# Fitting a minibinder to a strand edge and its neighboring helix

The site on this BCAM0308 family protein from Stutzerimonas kunmingensis poses a mixed chemical problem. An exposed strand offers backbone hydrogen bonds, while beside it the greasy surfaces of leucine and tyrosine lie among histidines and arginines. A binder has to cover the nonpolar parts without stranding the polar groups. Structures here are computed, and every reported effect on binding is a prediction from those models, with no experiment behind it.

Target sequence: MIDASNAEEAICPACQRIAEDVSAGTIRLRGAFVKAHADELSGLIRNTEEKEKAEHPLERLMAISDEPDGLRVTTTGLHLARRIGHALEAAYDGDLKIHYDGEEYYVDVLWQRD

Starting binder: GNLSFEIESNEGDEEMGEAIDDAIEIYNILRALIGDDPELQERLREILREVLELIREYFEALKQ

The predicted pose of the binder on its target:
């Protein structure tokens, strides 16, 4: 399985992004709720990745980072980033905005809740 | 550019979002396979642009 990921990297753009440490998705979580519930939100994010692996094995979290204004999450692909955004909205409401750059294979997800 | 856009989830369709994600993923795979061929790359971008517009039009029509 690990050796298969190297073959997929040669063919798969998401695999190339892992090798180059370049994210395809960024999710920014902002607001007072985020600072107060960071551990809970991180758990939801990791759970979402686990579910996503069943359909898209190369969709992975790259990092979850604390920032002064919330959390920043990076992913290797578009599907995981979008699904994290929807999972946050479904579980905790808030405001979700998704910005695509199709030519650069990139998505920026902003979720805000005070 | 034309392939840069924003959607708001409260009015967004998860099914539309999945279609958009899939279209972009297919585009990116094809872009990598074509390689350094500027004319084909431009043709592929135009095709993606049309597909994304069709996806939006299709899902907007379903809301009526």

The binder pairs its strand with target residues L96 to Y100 and lays its first helix across L78, H79, R82 and Y105. All mutations are in the 64-residue binder, and higher-numbered residues belong to the target. Each variant is compared with the parent sequence, the best design up to that point.

## The helix facing H79 and Y100

E25R replaces a glutamate that hydrogen bonds to target H79. The variant underperforms in silico. It has no reliable docked arrangement, though one can infer that arginine is a poor substitute for an acceptor beside this histidine.

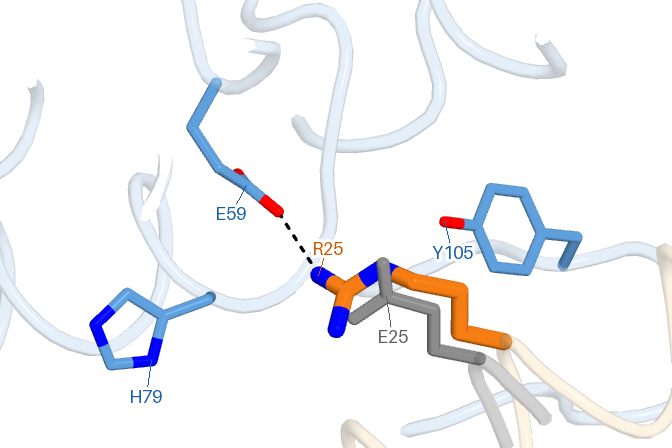
E25R near target E59, H79 and Y105, with the old side chain gray, the new one orange and target residues blue. Each close-up shows one of several predicted models, with close polar atoms joined by dashes; the text goes by what most predictions agree on, which may be fewer bonds.

I20G removes a side chain that rests against target Y100. This variant underperforms its parent, and its placement is uncertain. Glycine probably both uncovers the ring and loosens the helix.

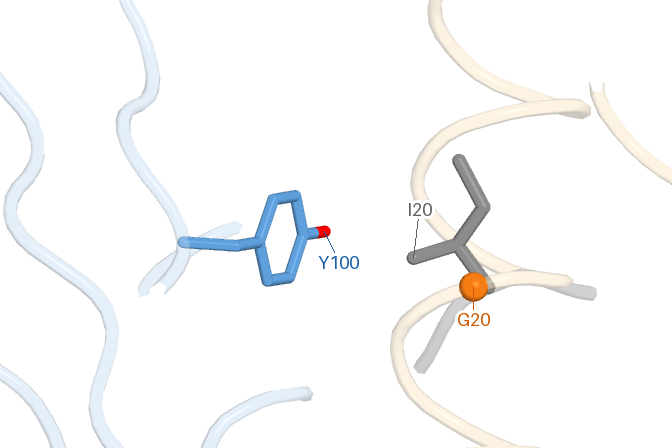
I20G beside target Y100, with the variant laid onto the earlier pose.

D21F changes an aspartate that touches H79, forms a salt bridge with R82 and hydrogen bonds to Y100. In silico it falls behind the parent. No convincing complex emerges, plausibly because a phenyl ring cannot satisfy those polar partners.

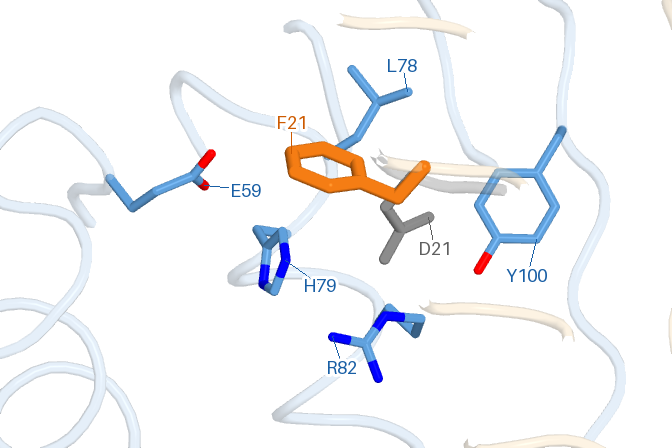
D21F among target L78, H79, R82 and Y100.

The next variant combines D21E with F5V, in a strand residue that packs against Y100 and makes backbone hydrogen bonds with H99 and Y100. It outperforms the starting design by a wide margin, and both mutations are carried forward. V5 keeps the packing and backbone pairing with Y100. E21 retains the aspartate's partners, adds a hydrogen bond to H79 and packs along L78, R82 and Y100. Its extra methylene appears to suit the site, but the credit cannot be divided between the mutations.

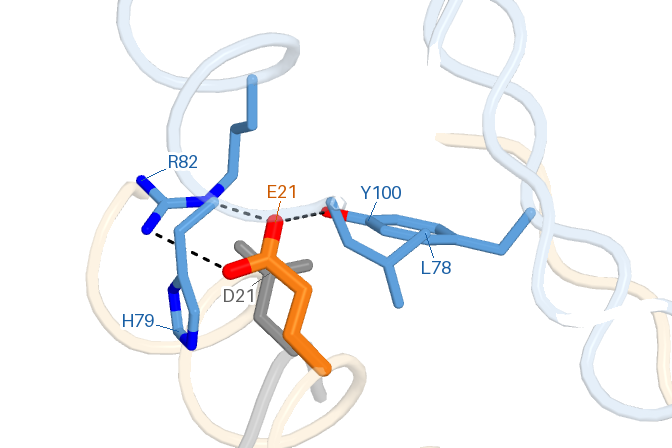
D21E with target L78, H79, R82 and Y100.

E21M replaces that glutamate, while E8D shortens a strand residue lying against K97. The pair underperforms the new parent. D8 still meets K97, and M21 packs against the same residues as glutamate but makes none of its polar bonds. Shape alone seems insufficient here, although E8D may contribute.

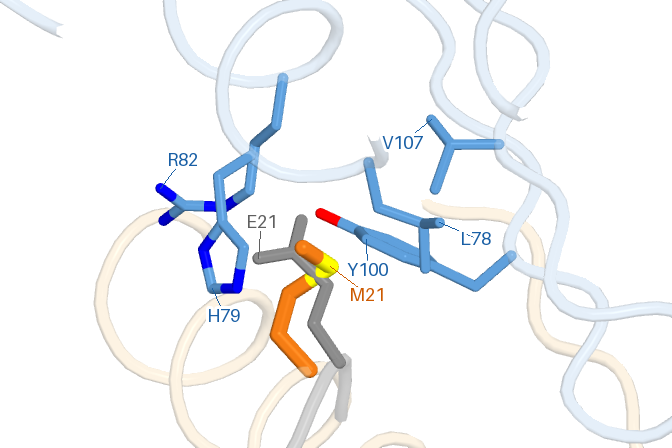
E21M with target L78, H79, R82, Y100 and V107.

N28R alters an asparagine that hydrogen bonds to the G102 backbone and leans on Y105. The variant outperforms in silico and becomes the parent sequence. R28 both packs against and hydrogen bonds to Y105, while binder Y27 gains a hydrogen bond to E103 and L3 settles against G102. These gains apparently outweigh the arginine's proximity to the target's own R17.

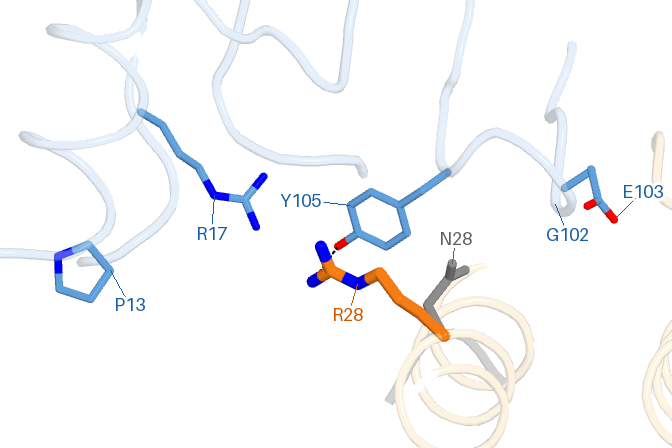
N28R near target P13, R17, G102, E103 and Y105.

E21K reverses the charge of the residue bridging R82 and Y100. It underperforms heavily. Lysine still touches H79 and R82 but loses the salt bridge, the Y100 hydrogen bond and the packing on L78 and Y100. As a lone mutation, it argues strongly that this spot favors an acid.

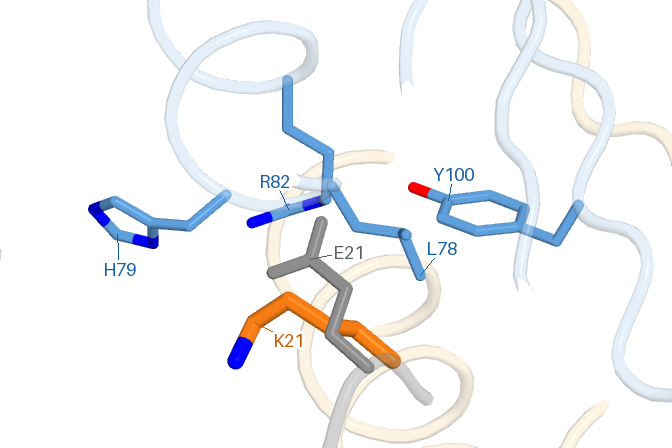
E21K among target L78, H79, R82 and Y100.

## The strand edge and the flanks of the site

I7P changes a residue whose backbone pairs with I98, and E14D shortens a glutamate that contacts H86 and forms a salt bridge with R83. Together they underperform by a large margin, and the binder cannot be placed with confidence. Proline lacks the amide hydrogen used in strand pairing, making it the likelier culprit, though neither mutation is tested alone.

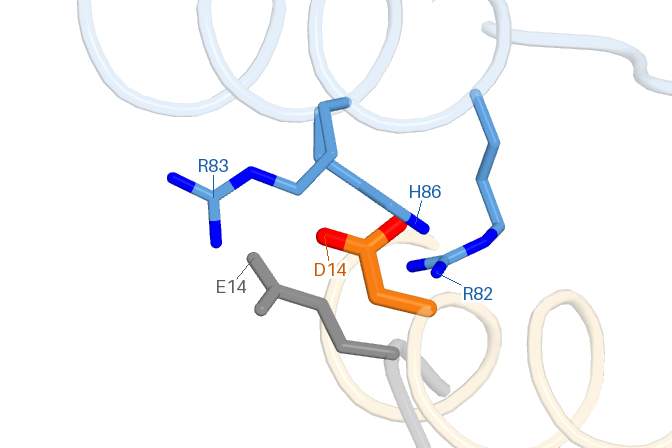
E14D near target R82, R83 and H86, with the variant laid onto the earlier pose.

E25D shortens a glutamate that now packs against and hydrogen bonds to Y105. It comes with E50R, on the second helix, where there is no persistent target contact. This variant outperforms the parent, and both mutations stay. D25 hydrogen bonds to H79 as well as Y105, while R50 still has no regular partner and E14 loses its bridge to R83. The aspartate offers the visible explanation, but an indirect effect of R50 remains possible.

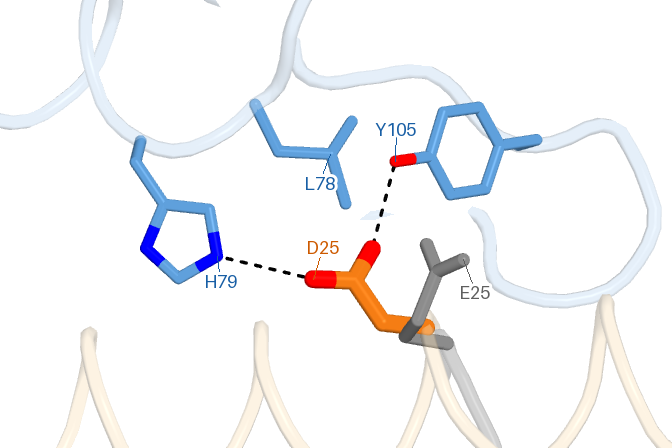
E25D with target L78, H79 and Y105.

L3H changes a leucine that pairs with the G102 backbone and packs against G102 and E103, while R28L replaces the arginine lying on Y105. The computed result is severe underperformance. L28 still covers Y105 and reaches target P13, but H3 keeps only the E103 contact, and V5 no longer packs on Y100. The end of the strand may have slipped out of place.

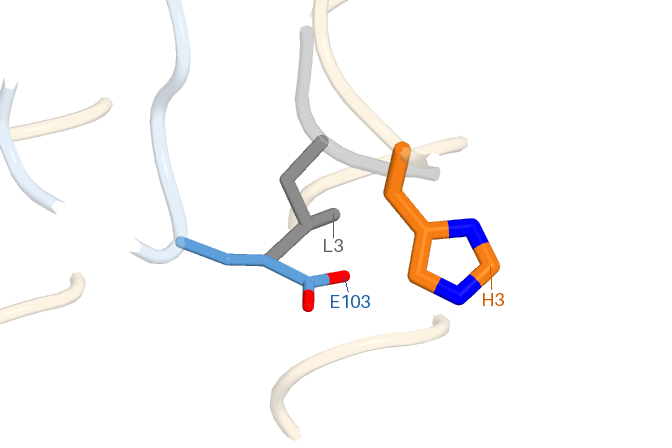
L3H beside target E103, with the old binder laid onto the new pose.

E42R reverses a charge on the second helix, at a position with no lasting target contact. It performs on a par with the parent and is not retained. The arginine finds no partner either, which probably explains the indifference.

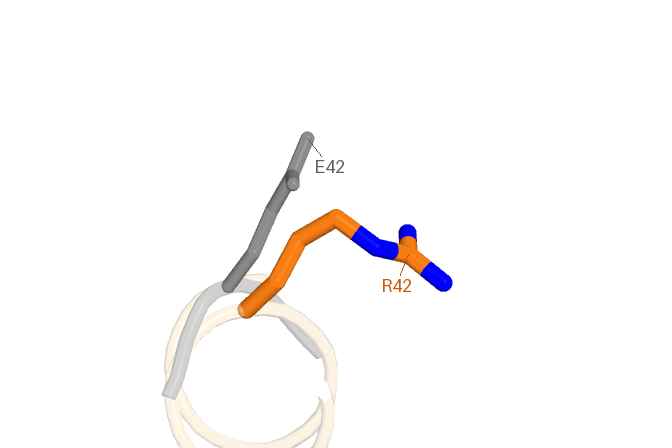
E42R, with no target residue close enough to draw.

D25E lengthens the acid bonded to H79 and Y105, and R28F puts a ring in place of the arginine on Y105. The variant roughly matches the parent, which stays. E25 only grazes its partners, while F28 packs against E104 and Y105. The effects could cancel, but position 28 does not appear to require a positive charge.

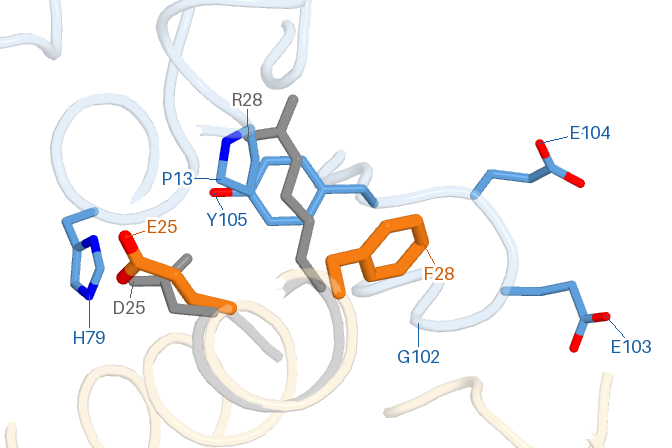
R28F and D25E near target H79, E103, E104 and Y105, with the old binder laid onto the new pose.

E21R replaces the glutamate held among L78, H79, R82 and Y100, and L48V trims a residue that only brushes G102. This pair greatly underperforms in silico and yields no trustworthy binding mode. Repulsion from R82 would fit the lysine result, though L48V could also disturb the binder's fold.

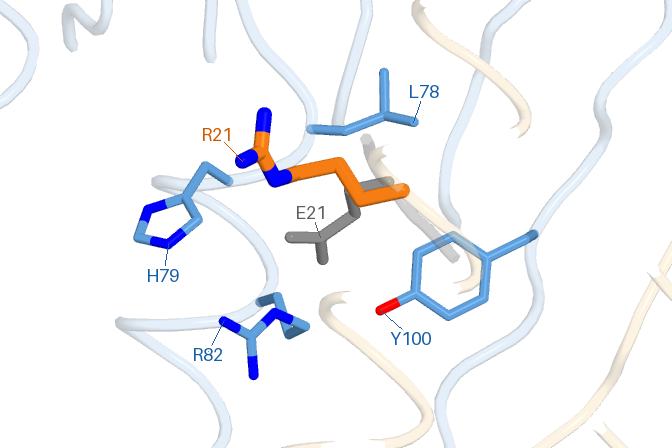
E21R with target L78, H79, R82 and Y100.

## The paired strand and the G102 turn

L3Y enlarges the leucine at the G102 turn. Alongside it, S9A alters a serine that hydrogen bonds to H86 and E89 and pairs with the L96 backbone. The variant sharply underperforms its parent. Y3 loses G102, and A9 gives up the serine's bonds, merely skimming K97 and I98. The strand seems to have loosened at both ends.

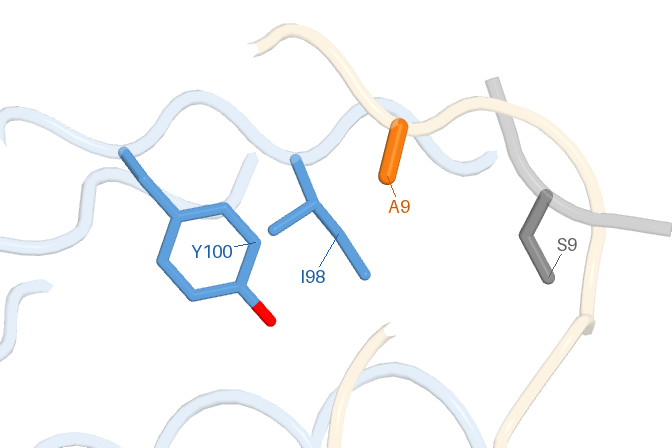
S9A near target I98 and Y100, with the old binder laid onto the new pose.

V5T adds polarity to the valine against Y100, and E8M removes the charge beside K97. In silico, the combination underperforms. Both new residues keep their predecessors' contacts, but S9 loses its backbone bond to L96, and Y27 and R31 lose polar contacts with E103. The contacts do not reveal which mutation is responsible.

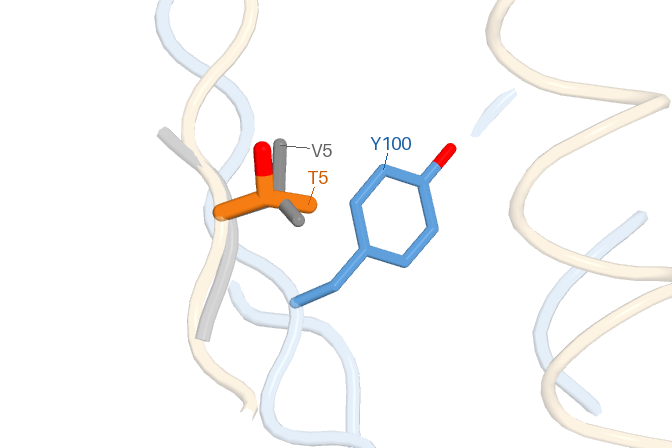
V5T beside target Y100.

I24L rearranges a hydrophobic side chain nestled among L78, Y100, G102 and Y105. Predicted performance is essentially unchanged, so isoleucine stays. Leucine touches the same residues, suggesting that either shape fits. The Y27 hydrogen bond and R31 salt bridge to E103 disappear without evident cost, so they may be dispensable.

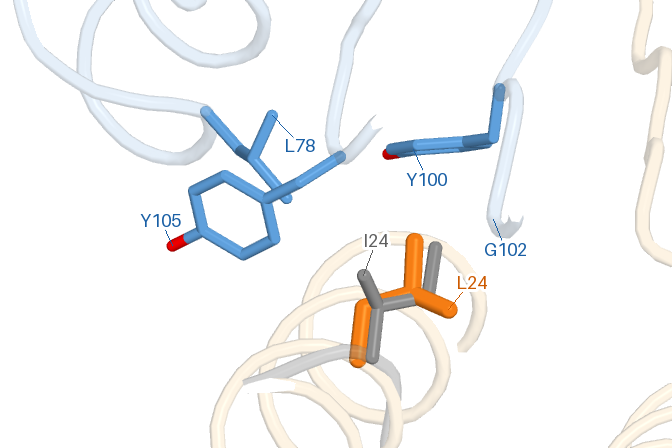
I24L among target L78, Y100, G102 and Y105.

E8Y replaces the glutamate beside K97, and Y27R replaces the tyrosine bonded to E103. The variant underperforms the parent sequence. Y8 still packs on K97, and R27 hydrogen bonds to the G102 backbone and Y105, while R31 loses its bonds to E103. With gains and losses mixed, the contacts offer no clear explanation.

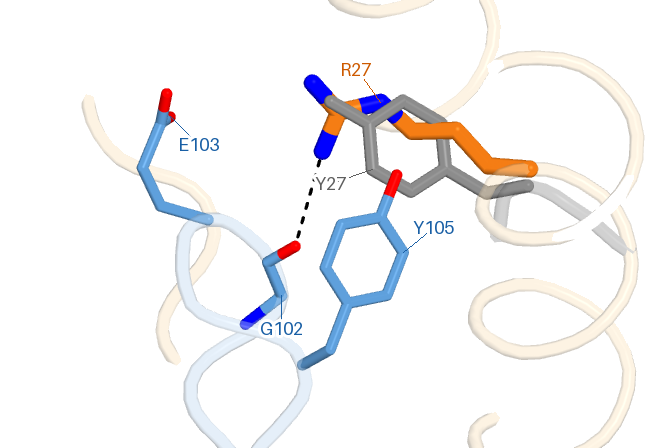
Y27R near target G102, E103 and Y105, with the old binder laid onto the new pose.

L3F and V5F put aromatic rings at the strand positions that pair with G102 and Y100. Together they underperform drastically. F3 still packs against the turn, but both backbone pairings are lost and F5 makes only glancing contacts. The added bulk probably keeps the strands apart.

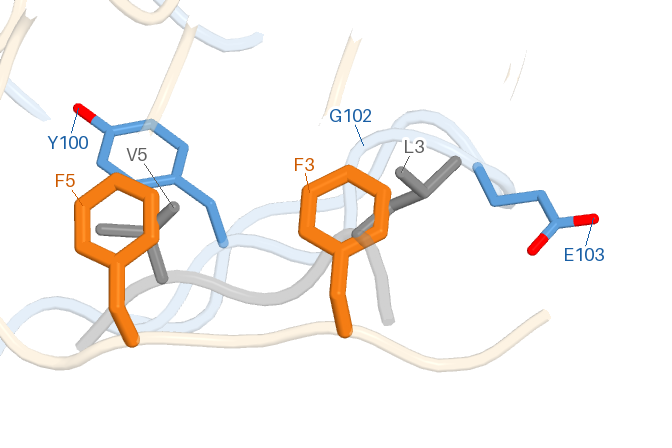
L3F and V5F with target Y100, G102 and E103.

## The interface as a whole

The best design carries F5V, D21E, E25D, N28R and E50R. It far outperforms the starting binder in silico, with a confidently modelled interface.

Final binder: GNLSVEIESNEGDEEMGEAIEDAIDIYRILRALIGDDPELQERLREILRRVLELIREYFEALKQ

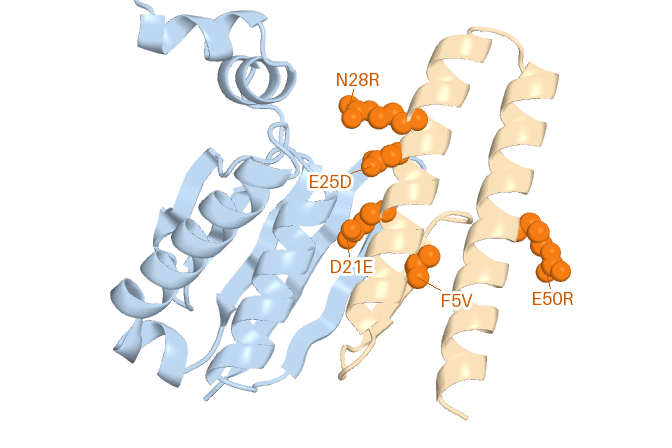
The final complex, with the target pale blue, the binder pale orange and side chains that differ from the start as orange spheres.

The predictions favor a binder whose strand pairs with G102, Y100, I98 and L96 through positions 3, 5, 7 and 9. Leucine at 3, valine at 5 and serine at 9 suit that arrangement. Variants with rings at 3 or proline at 7 fare badly, though each also carries another mutation.

On the helix, the clearest preference is for glutamate at 21, which packs into the site while satisfying H79, R82 and Y100. Around it, the models favor isoleucine at 20 against Y100, isoleucine or leucine at 24, an acid at 25 facing H79 and Y105, and arginine or possibly phenylalanine at 28 over Y105. They disfavor glycine at 20, a purely nonpolar side chain at 21, and positive charge at 25 or, above all, at 21.